# Designing a minibinder against ribosomal protein uS17

The target is small ribosomal subunit protein uS17 from Aminobacterium.

Target sequence: MEARTPHRKRRVGTVVSEKMDKTIVVRVIRHDIHPLYGKRIVKATKYMAHDPENTCRIGDLVSIAETRPVSRRKCWILEKVIQRAPVFDRAADELAEEE

Starting binder sequence: DSEFSEVIRGMQRIINLLYKEKAKPYLSKRRKRKVLRIIKELMELAENAMDVLADFMKEYPDEEVYREDFEKFREHYNQLRGIYNHIANQ

All structures and outcomes here are computed, by predicting each complex and evaluating its interface, and none is measured.

## The binder's second helix and the target surface along it

The first candidate changes binder R to N at position 37 and I to Y at position 38. R37 forms a salt bridge with target E94 near the like-charged R90, and I38 rests against target A91 and L95. The pair is predicted to be strongly deleterious, so the starting design remains the parent sequence. No reliable complex emerges; a lost salt bridge or an oversized ring could be responsible.

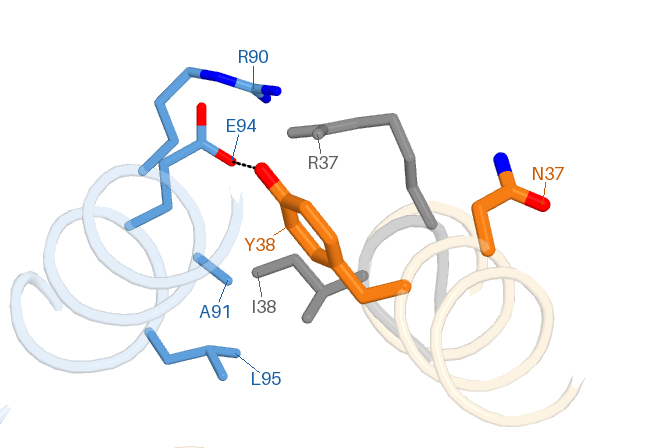
R to N at position 37 and I to Y at position 38, with old side chains gray, new ones orange, and target R90, A91, E94 and L95 blue. Here and below, any dashes link polar atoms that lie close in one sampled model; the text follows the consensus of the predictions, so the two can differ.

Next come N to H at position 48, which touches target K80 and I82, and F to R at position 56, which touches target R10 and V12. Predicted affinity decreases. H48 keeps only I82, R56 merely grazes target I29, R30 and H31, and binder D51 loses its salt bridge to K80. Arginine may be a poor substitute for a ring beside a positive target residue.

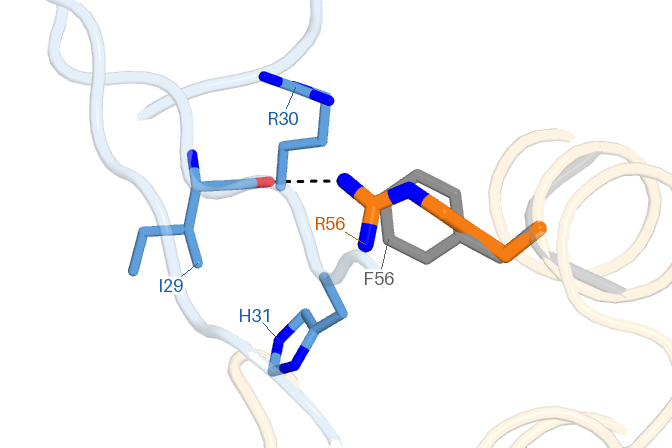
F to R at position 56, with target I29, R30 and H31.

Binder E3 lies against target V12, and binder L45 against target Q83 and F88. With E to R at position 3 and L to F at position 45, predicted affinity falls sharply. The binder cannot be placed with confidence, so crowding by phenylalanine is only a possibility.

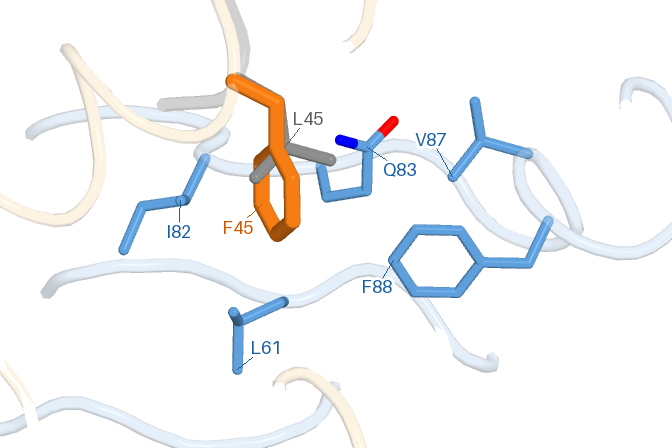
L to F at position 45, with target I82, Q83, V87 and F88.

The next mutations are A to G at position 49 and E to K at position 59. A49 only brushes target I82, as E59 does target K9 and R10. This candidate is predicted to be deleterious. K59 brings positive charge close to R10, suggesting repulsion, while glycine adds no contact and may destabilize the helix.

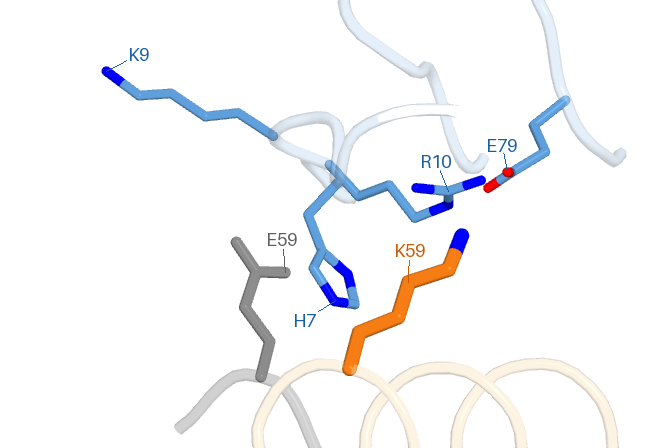
E to K at position 59, with target K9 and R10.

L to I at position 42, which contacts target F88, is paired with V to Y at position 52, which contacts target I82. The result is a decrease in predicted affinity. Both contacts survive and Y52 also reaches target S63, but binder F4 leaves I82 and binder I38 leaves target A91. The binder may be settling into a poorer fit despite some new contacts.

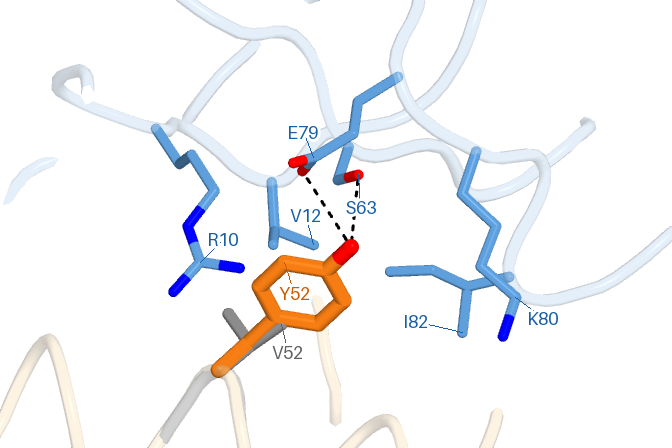
V to Y at position 52, with target R10, V12, S63 and I82.

## Around the target helix from F88 to L95

This candidate carries V to Y at position 7 and I to F at position 38. In the parent sequence, V7 meets target F88, and I38 meets target A91 and L95. Predicted affinity drops steeply, and the binding arrangement is uncertain. Both aromatic replacements at position 38 accompany large losses, which hints at limited room, though neither is tested alone.

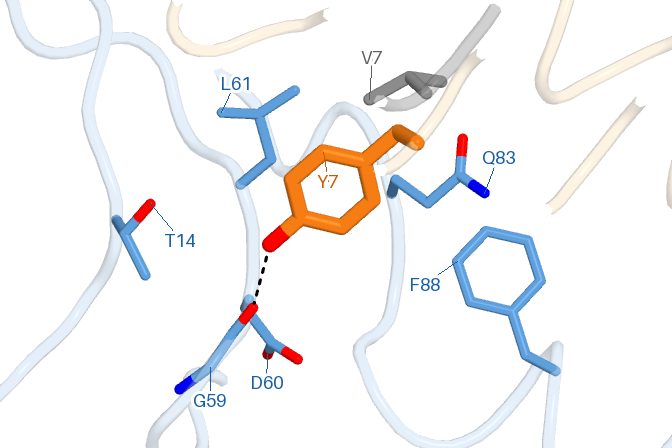
V to Y at position 7, with target L61, Q83 and F88.

V to A at position 35 alters a residue that skims target L95, while L to W at position 42 alters one seated on target F88. Together they are predicted to be highly deleterious. There is no dependable complex to inspect, but tryptophan plausibly overfills the space that leucine occupies.

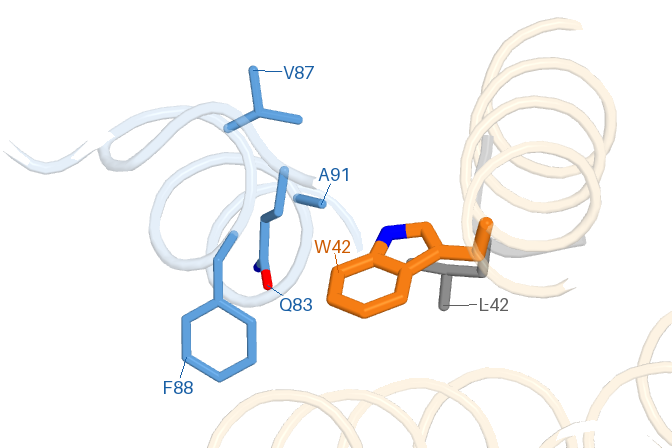
L to W at position 42, with target V87, F88 and A91.

Another candidate combines K to F at position 34 with L to V at position 42. K34 hydrogen-bonds to the backbone of target E94 and pairs with target E97, while L42 contacts target F88. The predicted loss of affinity is large, with no trustworthy placement. Phenylalanine cannot supply lysine's polar interactions, and valine may lack the shape needed beside F88.

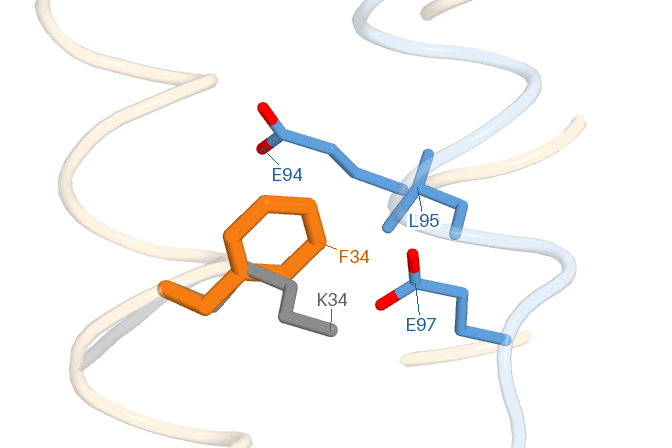
K to F at position 34, with target E94, L95 and E97.

Next are L to W at position 17 and R to Y at position 31. L17 touches target A92 and L95, and R31 hydrogen-bonds to the target backbone at L95 and E97. Predicted affinity decreases. The rings add contacts with target A96 and E98, but the E97 bond disappears, along with some packing by binder I14, E21 and L45. The added bulk may disturb the surrounding fit.

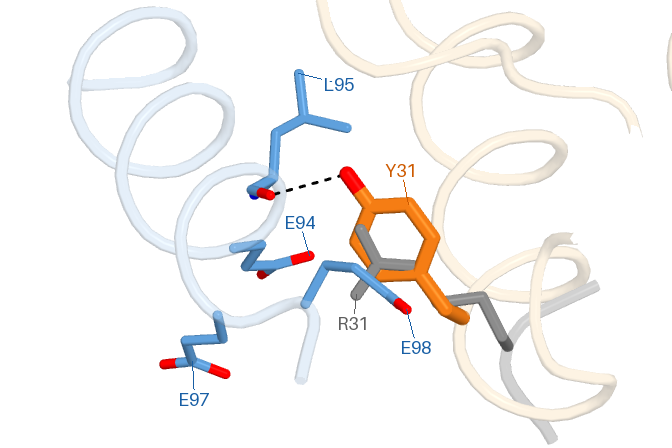
R to Y at position 31, with target L95, E97 and E98.

Binder V7 and M11 both lean on target F88. Changing V to T at position 7 and M to V at position 11 is predicted to be beneficial, and this candidate becomes the parent sequence. T7 hydrogen-bonds to target Q83, V11 retains F88, and binder D51 gains a salt bridge to target R10. Threonine offers a hydroxyl at about valine's size, a plausible advantage, although the two mutations cannot be credited separately.

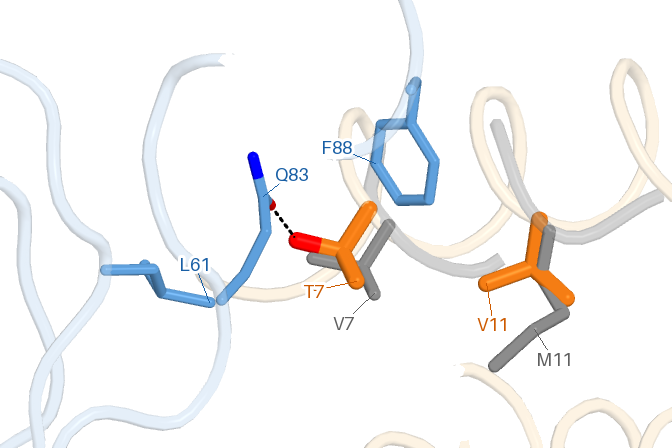
V to T at position 7 and M to V at position 11, with target L61, Q83 and F88.

On this new parent sequence, G to A at position 10 accompanies R to E at position 31. G10 has marginal contact with target F88, while R31 bonds to the backbone of target L95 and E97. Predicted affinity decreases greatly, and no convincing complex forms. Glutamate cannot donate arginine's hydrogen bonds and is probably repelled by the target's acidic tail.

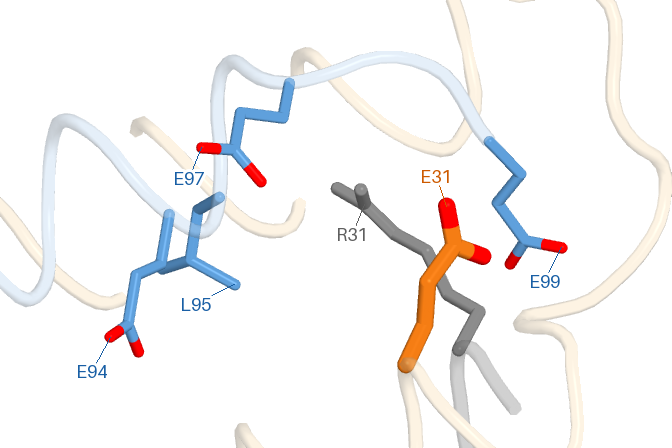
R to E at position 31, with target E94, L95, E97 and E99.

E to L at position 3 replaces a residue touching target V12, and R to L at position 13 replaces the salt-bridge partner of target D89. The predicted effect is deleterious. L3 still touches V12, but L13 makes no consistent contact, so the missing charge pair is the likelier cause.

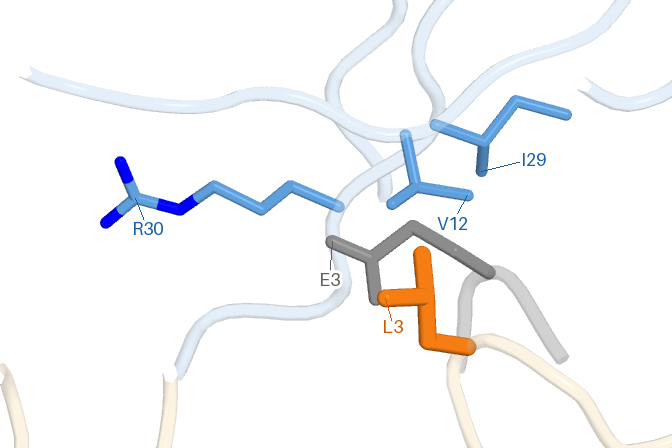
E to L at position 3, with target V12, I29 and R30.

## The target strand from R10 to V12

The next candidate has L to I at position 45 and F to Y at position 56. In the parent sequence, L45 contacts target I82, Q83 and F88, and F56 lies over target R10, R11 and V12. Predicted affinity increases, and both mutations are carried forward. I45 trades I82 for target V87, while Y56 rests on R11 and hydrogen-bonds to the V12 backbone. The branched side chain's fit, the new hydroxyl or both may outweigh the loss of binder D51's salt bridge to target K80.

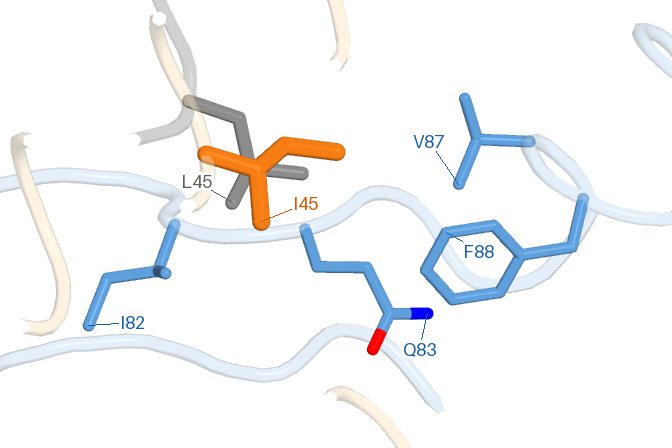
L to I at position 45, with target I82, Q83, V87 and F88.

K to Q at position 34 is tried with E to R at position 59. K34 engages target E94 and E97, and E59 now forms a salt bridge with target R11. This combination is predicted to be strongly deleterious. Q34 scarcely reaches its partners, and R59 bonds instead to the backbone of target R8. Giving up complementary charges at both sites probably explains the decline.

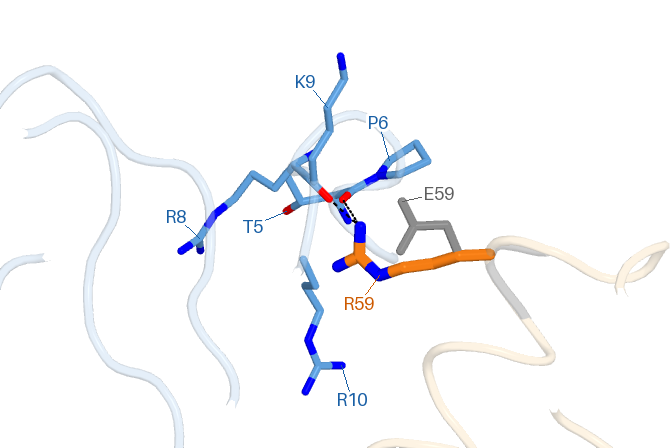
E to R at position 59, with target R8, K9 and R10.

Binder V52 sits against target R10 and V12, while binder Y56 engages R11 and the V12 backbone. Under V to E at position 52 and Y to Q at position 56, predicted affinity falls a long way. E52 pairs with R10 but lies near the like-charged target E79, and Q56 makes only faint contact. Binder D51 and E59 lose their salt bridges to this strand, so the new pair seems poor compensation.

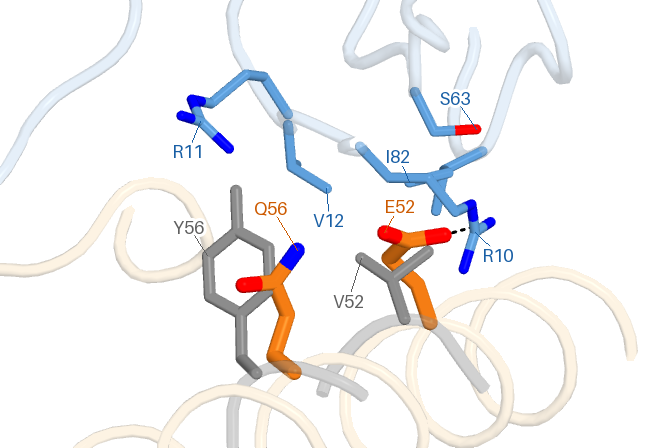
V to E at position 52 and Y to Q at position 56, with target R10, R11, V12 and I82.

Two conservative mutations follow: R to K at position 37 and E to Q at position 59. The original residues pair with target E94 and R11, respectively. The candidate is predicted to be deleterious. K37 finds no stable partner, and Q59 only grazes target K9 and R10. These salt bridges may depend on arginine's reach and glutamate's charge.

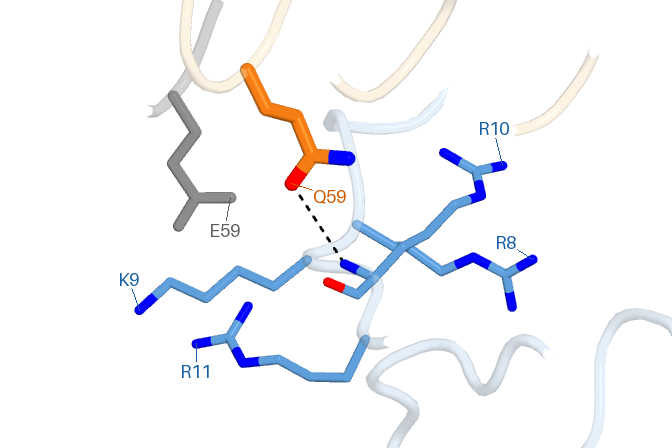
E to Q at position 59, with target K9, R10 and R11.

## Packing near target V12, Q83 and F88

F to K at position 4 comes with I to V at position 14. F4 covers target V12, and I14 nestles against target F88, A91 and A92. A large decrease in predicted affinity follows, and the binder's position is unresolved. A charge at a nonpolar contact and a shorter side chain could each weaken hydrophobic packing.

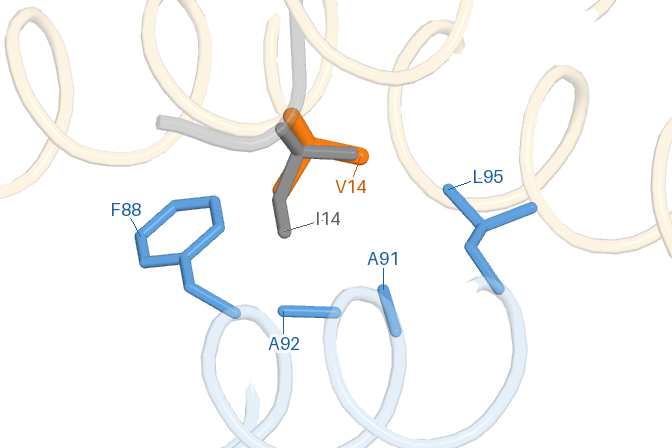
I to V at position 14, with target F88, A91, A92 and L95.

Another candidate makes R to M at position 13 and I to Y at position 45. R13 pairs with target D89, and I45 fits against target Q83, V87 and F88. The prediction is strongly deleterious and gives no reliable geometry. Methionine cannot keep the salt bridge, and tyrosine, like phenylalanine earlier, may be too bulky at position 45.

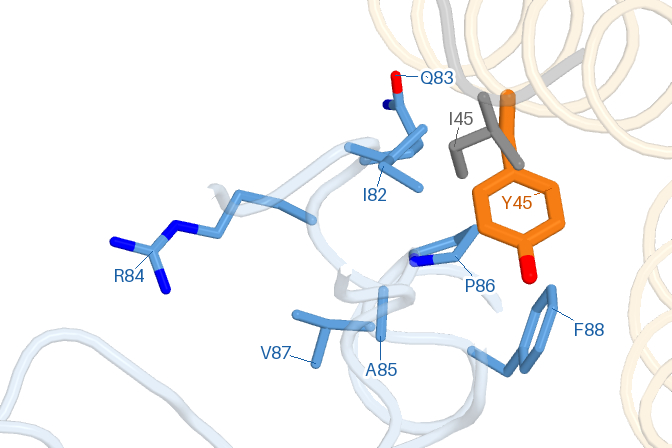
I to Y at position 45, with target Q83, V87 and F88.

E to M at position 3 is combined with A to Y at position 49. E3 touches target V12 and I29, while A49 just reaches target I82. Predicted affinity decreases sharply. M3 keeps I29 and bonds through its backbone to target H31. Y49 contacts target L61 and I82 and hydrogen-bonds to Q83, but binder T7 loses its Q83 bond and binder I45 its Q83 packing. Tyrosine appears to displace useful interactions.

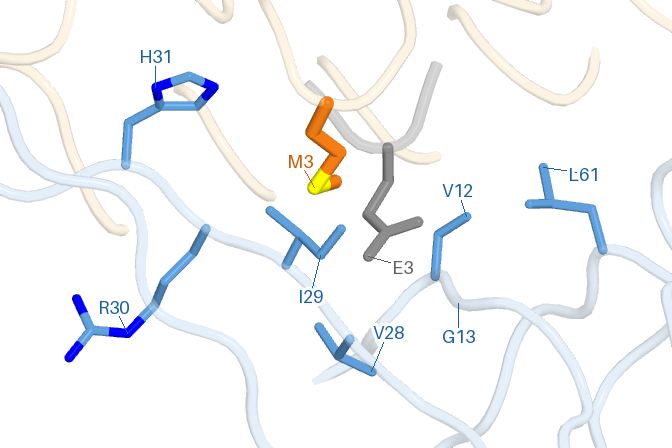
E to M at position 3, with target V12, I29 and H31.

## What the target wants from a binder

The best design carries V to T at position 7, M to V at position 11, L to I at position 45 and F to Y at position 56. Its predicted affinity is far higher than that of the starting design, and its interface is modelled with confidence.

Final binder sequence: DSEFSETIRGVQRIINLLYKEKAKPYLSKRRKRKVLRIIKELMEIAENAMDVLADYMKEYPDEEVYREDFEKFREHYNQLRGIYNHIANQ

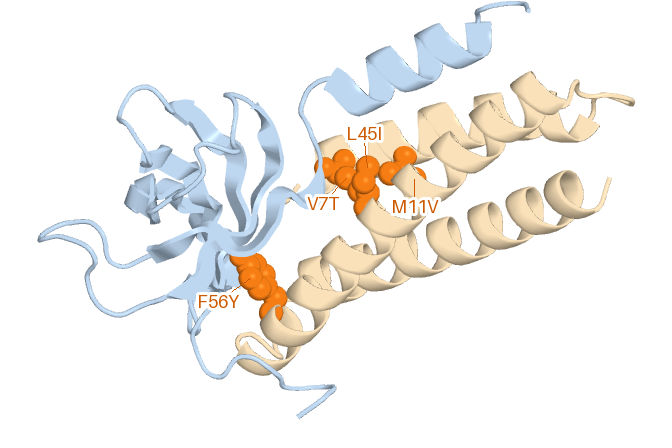
The whole final complex, with the target pale blue, the binder pale orange and the side chains that differ from the start as orange spheres.

The predictions favor aliphatic side chains around the target's helix: binder V11, I14, L42 and I45 against F88, and I14, L17, L18 and I38 along A91, A92 and L95. Shape appears to matter, since even the candidate with isoleucine at position 42 fares worse. Near the target's strands, they favor modest changes that add a hydroxyl, with binder T7 bonding to Q83 and binder Y56 to the V12 backbone, while nonpolar F4 and V52 cover V12.

Around this core, the predictions favor complementary charge. Binder R13, K34 and R37 pair with target D89, E97 and E94, and binder R31 donates hydrogen bonds to the acidic tail's backbone. Acidic binder residues meet the target's arginines: E41 with R90, D51 and D55 with R10, and E59 with R11.

The predictions disfavor removing or reversing the charges at binder positions 13, 31, 34 and 59, losing the rings at 4 and 56, and introducing aromatic bulk at 7, 38, 42, 45, 49 or 52. Because every candidate changes two residues, each of these preferences is an inference from paired mutations.